Student: What is the target, and where does the binder sit?

Tutor: It is an SP-RING-type domain-containing protein from the fungal family Psathyrellaceae, possibly just one domain of it. The site runs along helices near the start of the chain.

Student: The target sequence is: MIQDIASALADNVDEEAAREPIESLDSVMRELIDLSTEMISHKEVIDDIRQKLVQGQKIDNALDRYMSGVEAKKEEYQKKTTRQKYAKSDAYIEFRSSIWNAQKPGQPMPPLTTFIEKEDGDDSDDDDLEIGGQTQDFKCPITLTILIDPLTSRLCGHSYDAAAIRSMLGRGSKACPAAGCKKMIAISDCLPNEDLAKKAKNHKRRLERQEEEAHSDVDEVIE

The starting design, a 63-residue minibinder with two helices, is: MSEAEEEFIEELESAAVAAKKRLLSSAESGDEGDLRRSVSEARRQYERAHAEALSDYLRAQLS

Modelled complex:
């Protein structure tokens, strides 16, 4: 839903490569999340009413129930801190991680809380937020190319192109090909990962856009 | 579930889709100033459509 908008915003930031526009777009991203949350809240209230009607409950004041439900959702959202609103939002995570990976490939992203100031009500044990340290180059360790049809090992968490890992493992078990991993895996331990496939495809599209714009630096080569 | 309630839901969903489409087009253009204005306009459009959907629903209940 709004994750497509987050991806488009991140792609445009990569073209400008400036920090100040990034923080300005962060503000816009937060406004987008607020609007999307409002729309989702309205739909959630409607869906709750529908479910009760299907269950045979009588609702004589559907409009009053709707308006009361919407107001309750609004109050719940307005009580949240900035971190509670945005740090767990898939759209915000996509926005920040996409920019980070494009500007600093191979470097672990810091925790999302780095981008969002702490407020009263934020728990110091708010460890359910993403902690940085993930390498997001999206490359298969076998082919050294961007993942297209990834399988992810349930034993060690590493991912590979389906064709490459099937060819390597064949009928047996072998050590995971990821650098430094010694976990013995078989093809039956490797499961499709559609979420990673989508992220890798978006990463490839972003790199292709960057490559097209970097073409204007050809004058440097002429010397 | 009543026809009026179904129409109300459909109007809200249509308004949300229209707002999202406007925002995506603005984001792809890359103009930061236009994008912020587009977010404000999308919110106003959604709020107007929400109010109209409620009004339509109320009129259907009075008939």
């Amino acid at each position: 839903m709004i994750q497509d908008i987050a991806s488009a915003l991140a792609d445009n930031v990569d073209e400008e490569a400036a920090r100040e526009p990034i923080e300005s777009l962060d503000s816009v991203m937060r406004e987008l999340i607020d609007l999307s949350t409002e729309m989702i809240s309205h739909k959630e209230v409607i869906d709750d009413i529908r479910q009760k009607l299907v269950q045979g409950q009588k609702i004589d004041n559907a409009l009053d129930r709707y308006m009361s439900g919407v107001e309750a959702k609004k109050e719940e959202y307005q009580k949240k801190t900035t971190r509670q609103k945005y740090a767990k939002s898939d759209a915000y995570i996509e926005f920040r991680s996409s920019i980070w990976n494009a500007q600093k490939p191979g470097q672990p992203m810091p925790p999302l809380t780095t981008f969002i100031e702490k407020e009263d009500g934020d728990d110091s044990d708010d460890d359910d937020l993403e902690i940085g340290g993930q390498t997001q180059d999206f490359k298969c360790p076998i082919t050294l190319t961007i993942l297209i049809d990834p399988l992810t090992s349930r034993l060690c968490g590493h991912s590979y192109d389906a064709a490459a890992i099937r060819s390597m493992l064949g009928r047996g078990s072998k050590a995971c090909p990821a650098a430094g991993c010694k976990k013995m895996i078989a093809i039956s331990d490797c499961l499709p990962n559609e979420d990673l496939a989508k992220k890798a495809k978006n990463h490839k599209r972003r790199l292709e856009r960057q490559e097209e714009e970097a073409h204007s630096d050809v004058d440097e080569v002429i010397e | 579930m009543s026809e009026a309630e179904e129409e109300f839901i459909e109007e809200l969903e249509s308004a949300a889709v229209a707002a999202k489409k406007r925002l995506l087009s603005s984001a792809e253009s890359g103009d930061e100033g236009d994008l912020r204005r587009s977010v404000s306009e999308a919110r106003r459009q959604y709020e107007r459509a929400h109010a109209e959907a409620l009004s339509d629903y109320l009129r259907a209940q009075l008939s």

How should I read the results?

Tutor: Every structure and effect on binding here is a computed estimate, presumably reasonable but not measured.

Student: What does alanine in place of the binder's Leu12 do?

Tutor: The predicted effect is negative. Leu12, in the first helix, only grazes the target's His42, Ile46 and Tyr66, yet with alanine the complex has no reliable placement. Leucine's bulk may fill space between the chains or support the binder's fold.

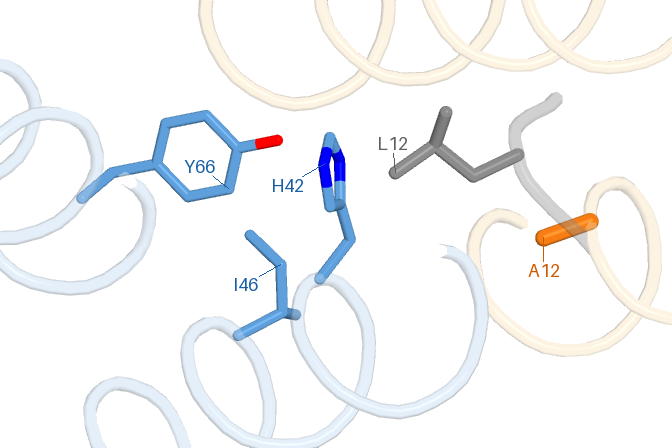
Alanine in place of Leu12 near the target's His42, Ile46 and Tyr66, with the old side chain gray, the new one orange and target residues blue. Dashes in these pictures mark polar contacts in a single prediction; only those that persist from model to model count as bonds in the text.

Student: And leucine in place of His50, in the second helix?

Tutor: That variant is inferior to the starting design by the score. His50 rests against the target's His42 and hydrogen-bonds to its Tyr66. Leucine cannot make that bond, which may be why the docking becomes uncertain.

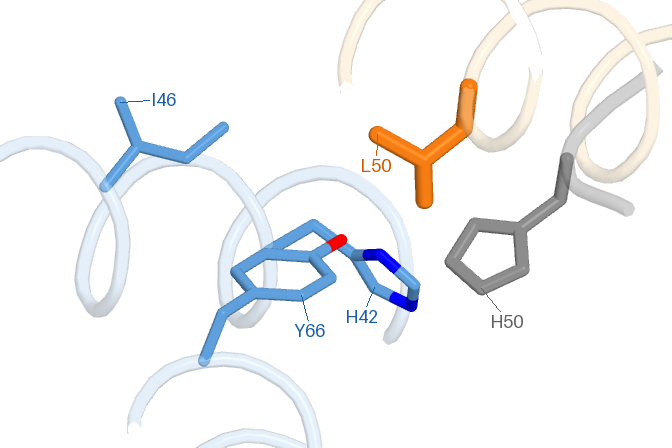
Leucine in place of His50, with the target's His42, Ile46 and Tyr66.

Student: What about leucine in place of Tyr46, one turn earlier?

Tutor: Computed binding goes down sharply. Tyr46 lies against the target's Met39 and His42 and hydrogen-bonds to the latter. Leucine has neither the broad ring nor the hydroxyl, and no dependable arrangement emerges, so hydrophobic character alone seems insufficient.

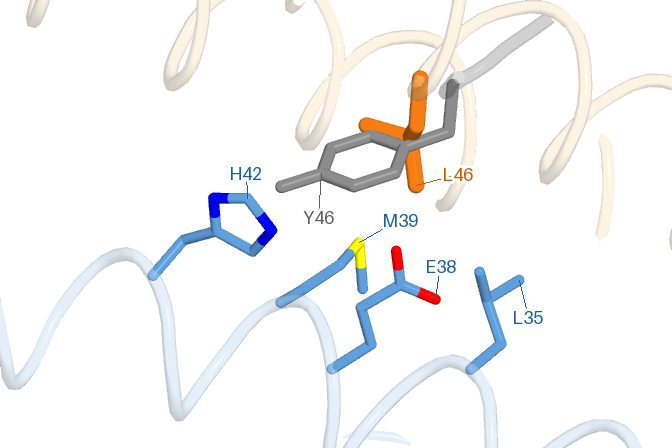
Leucine in place of Tyr46, with the target's Leu35, Glu38, Met39 and His42.

Student: How does glutamate in place of Leu23 fare?

Tutor: It is inferior by the score. Both side chains reach from the first helix to the target's Leu32, but glutamate brings a charge to a nonpolar neighbor, a likely cost. Some contacts form elsewhere, while the binder's Phe8, Lys20 and Ala27 let go of the target's Ile46, Met1 and Leu9, respectively. The starting design remains the running best.

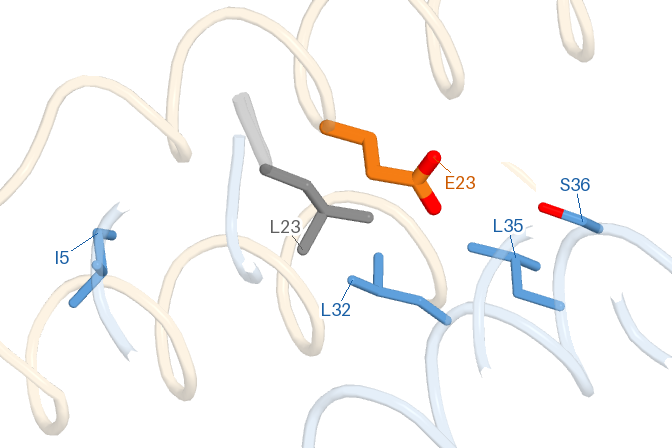
Glutamate in place of Leu23, with the target's Ile5, Leu32, Leu35 and Ser36.

Student: What happens with valine in place of the binder's Ala42?

Tutor: The predicted effect is positive, and this becomes the running best. Either residue, on the second helix, merely brushes the target's Leu35, and the binder's Ala16 loses its packing against the target's Met39. These contacts do not explain the gain.

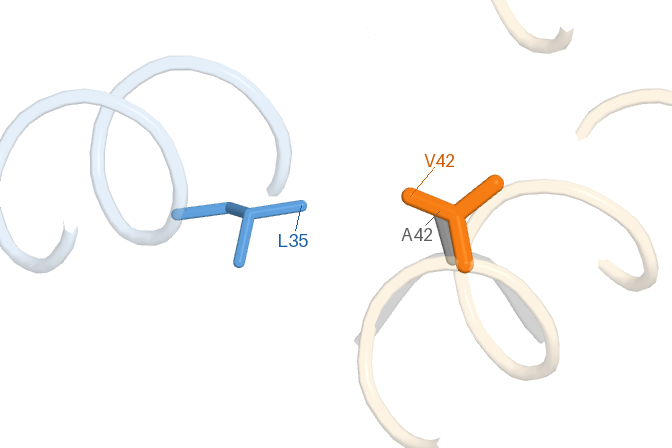
Valine in place of Ala42, beside the target's Leu35.

Student: And methionine in place of the binder's own Leu35?

Tutor: Computed binding goes up, so the substitution is kept alongside Val42. From the second helix, leucine meets the target's Leu9 and Val28, while methionine retains only Leu9. The binder's His50 also loses packing against the target's Tyr66. A flexible side chain may settle more comfortably among these nonpolar residues, though the contacts show no clear advantage.

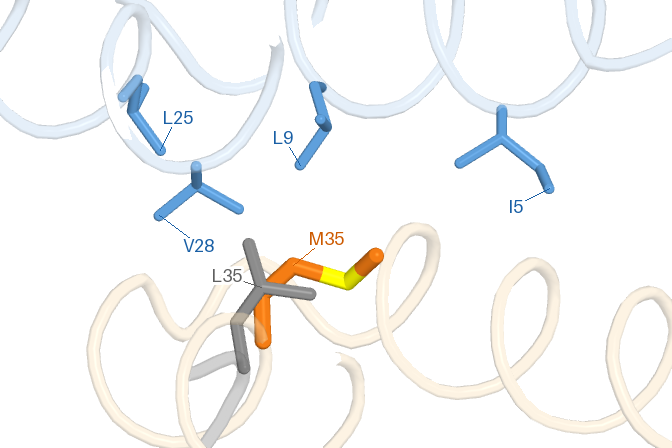
Methionine in place of the binder's Leu35, with the target's Ile5, Leu9, Leu25 and Val28.

Student: What does glutamate in place of Ser29 do?

Tutor: The variant is far inferior to the running best by the score. Neither residue, late in the first helix, has a lasting contact with the target, and the binder's Phe8 even regains the target's Ile46. The contacts leave this unexplained. Perhaps the added charge unsettles the turn between the binder's helices.

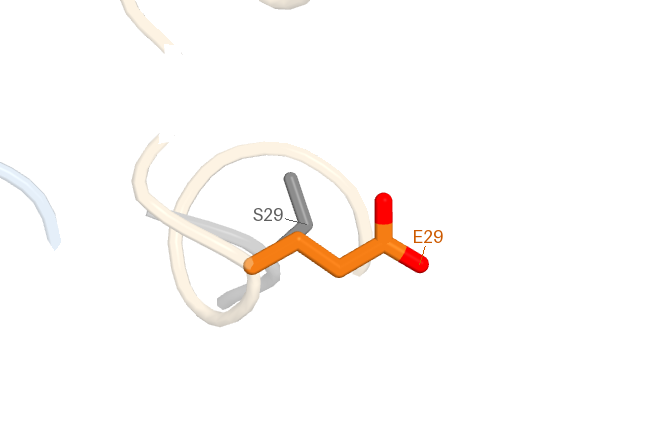
Glutamate in place of Ser29, with no target residue near enough to draw.

Student: How about glutamine in place of Glu5?

Tutor: Computed binding is essentially unchanged, and Glu5 stays. Near the binder's start, glutamate skims the target's Ala62, while glutamine skims both Ala62 and Leu53. The binder's His50 also settles back against the target's Tyr66. The charge at this peripheral position seems to matter little.

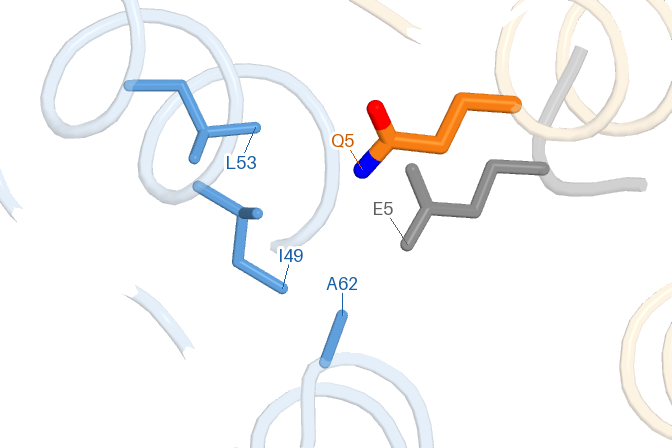
Glutamine in place of Glu5, with the target's Ile49, Leu53 and Ala62.

Student: What about isoleucine in place of Ala16, serine in place of Glu32 and methionine in place of Leu58, all together?

Tutor: The predicted effect is positive, and all three enter the running best. In the first helix, Ile16 packs against the target's Met39, which alanine hardly reaches. In the second, Ser32 keeps contact with the target's Leu25 but gives up glutamate's hydrogen bond to Ser24, and Met58 meets the target's Leu63 as leucine does.

Elsewhere, the binder's Glu13 gains a salt bridge to the target's Lys43, Phe8 picks up the target's Ile46, and Arg36 loses a hydrogen bond to the target's Ser24. Fuller nonpolar packing may help, but no single substitution can take the credit.

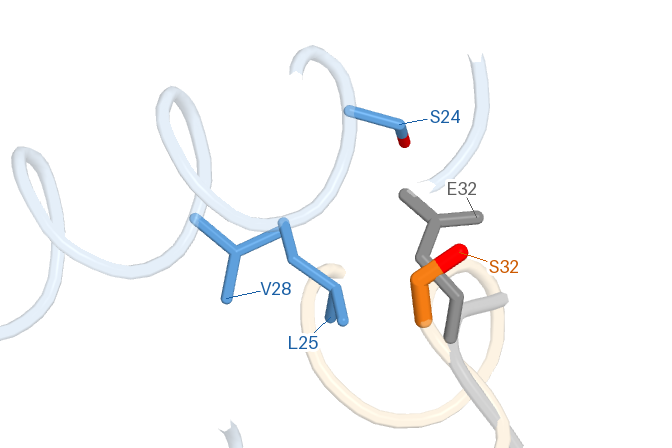
Serine in place of Glu32, with the target's Ser24, Leu25 and Val28.

Student: And isoleucine in place of that Ser32?

Tutor: Computed binding goes down steeply. Isoleucine still touches the target's Leu25, and the binder's Glu5 gains contact with the target's Leu53, so lost packing does not account for it. Since glutamate and serine both serve here, this spot near the start of the second helix may prefer a polar residue to a branched, greasy one.

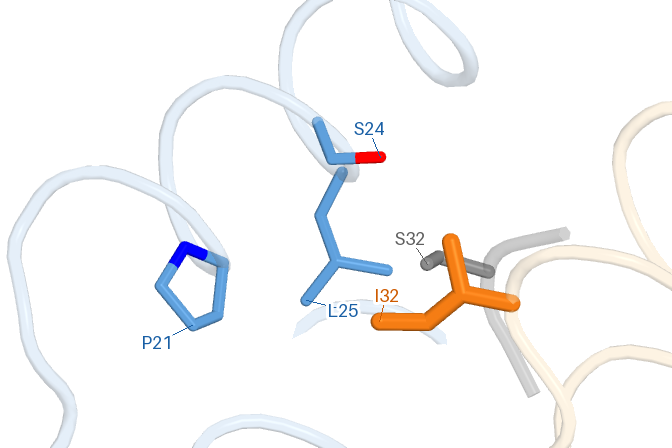
Isoleucine in place of Ser32, with the target's Pro21, Ser24 and Leu25.

Student: What comes of isoleucine in place of Phe8?

Tutor: The predicted effect is strongly negative. Phe8 extends from the first helix to the target's Ile46 and Tyr66, whereas isoleucine holds neither. The binder's Leu12 and Ala27 also slip off the target's His42 and Leu9, although Lys20 regains the target's Met1. The ring's reach and flat face probably matter.

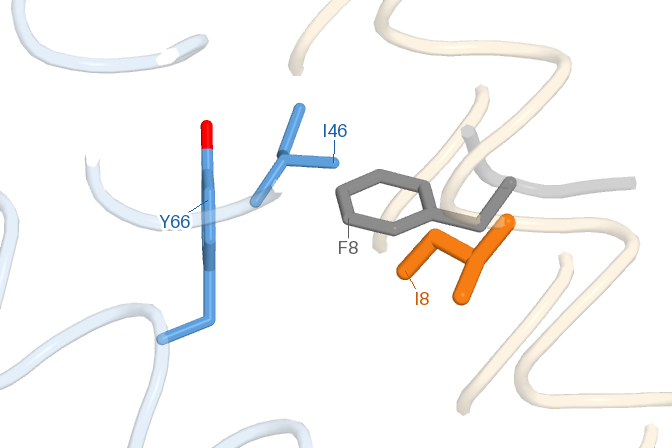
Isoleucine in place of Phe8, with the target's Ile46 and Tyr66.

Student: How does glutamate in place of Tyr46 compare?

Tutor: By the score, it is far inferior. Glutamate only brushes the target's Met39 and loses both the packing and the hydrogen bond with His42. The binder's Leu12 loses that histidine too. With leucine also faring badly, this position appears to need an aromatic ring, perhaps along with its hydroxyl.

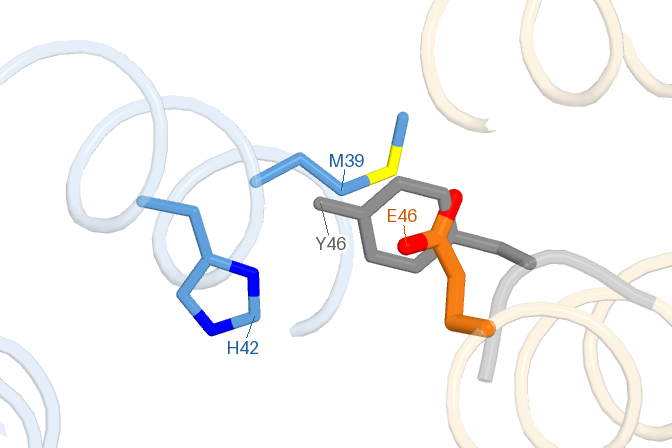
Glutamate in place of Tyr46, with the target's Met39 and His42.

Student: What if we combine serine in place of Phe8, phenylalanine in place of Tyr46 and phenylalanine in place of Leu54?

Tutor: Computed binding goes down by a wide margin. Ser8 has no stable partner on the target. Phe46 keeps the target's Met39 but loses His42, hydrogen bond included. Phe54, late in the second helix, keeps the target's Tyr66 and trades Met67 for Leu63. The binder's Asp31 also comes near the target's Glu20, a like charge. The losses at positions 8 and 46 echo earlier variants, but the blame cannot be divided.

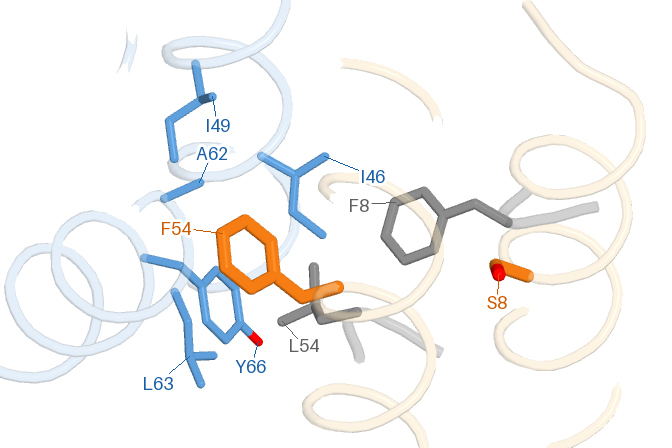
Phenylalanine in place of Leu54 and serine in place of Phe8, with the old binder laid onto the new pose beside the target's Ile46, Ile49, Ala62, Leu63 and Tyr66.

Student: And valine in place of Ile16?

Tutor: The predicted effect is neutral, so Ile16 stays. Valine preserves the contact with the target's Met39 and adds Met1, while the binder's Ala19 loses Met39. Either branched nonpolar side chain seems adequate here.

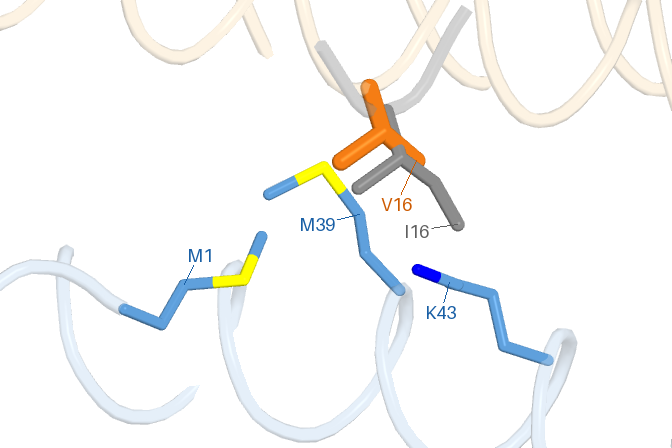
Valine in place of Ile16, with the target's Met1, Met39 and Lys43.

Student: What does aspartate in place of Glu13 do?

Tutor: It is superior by the score and joins the running best. Glu13, in the first helix, forms salt bridges with the target's Lys43 and Arg50 but lies close to its negative Asp47. The shorter aspartate gives up Arg50, packs against Lys43 while keeping that bridge, and clears Asp47. Less repulsion plausibly outweighs the lost bridge.

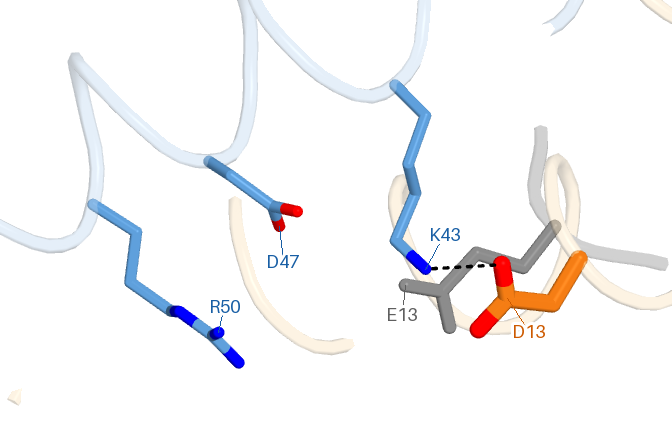
Aspartate in place of Glu13, with the target's Lys43, Asp47 and Arg50.

Student: Which design is best overall?

Tutor: That last one, which carries Asp13, Ile16, Ser32, Met35, Val42 and Met58. It is far superior to the start by the score, and its interface is predicted with confidence.

Its sequence is: MSEAEEEFIEELDSAIVAAKKRLLSSAESGDSGDMRRSVSEVRRQYERAHAEALSDYMRAQLS

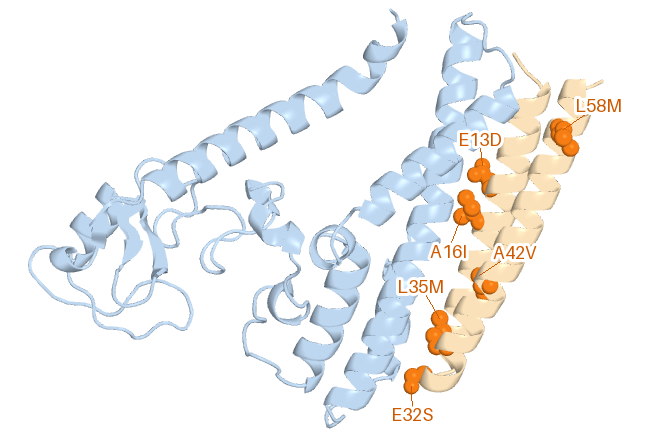
The whole final complex, with the target pale blue, the binder pale orange and the side chains that differ from the start as orange spheres.

Student: So what does this target want from a binder?

Tutor: The predictions favor a long nonpolar interface with well-placed rings. On the binder, that means phenylalanine at 8 against the target's Ile46 and Tyr66, tyrosine at 46 against its Met39 and His42, and histidine at 50 bonding to its Tyr66. Leucine suits binder positions 12 and 23, isoleucine or valine 16, valine 42, and methionine 35, facing the target's Leu9. The binder's Leu54, Tyr57 and Met58 cover the patch around the target's Leu63 and Met67, though none is changed alone.

Among polar contacts, the predictions favor a short acid at binder position 13, paired with the target's Lys43 and clear of its Asp47. The binder's Arg36 and Arg43 form salt bridges with the target's Glu31 and Glu38, but their importance is untested.

The predictions argue against removing the binder's rings, shrinking Leu12, or putting isoleucine at 32 or glutamate at 23 or 46. They also disfavor glutamate at 29, even though it makes no steady contact with the target.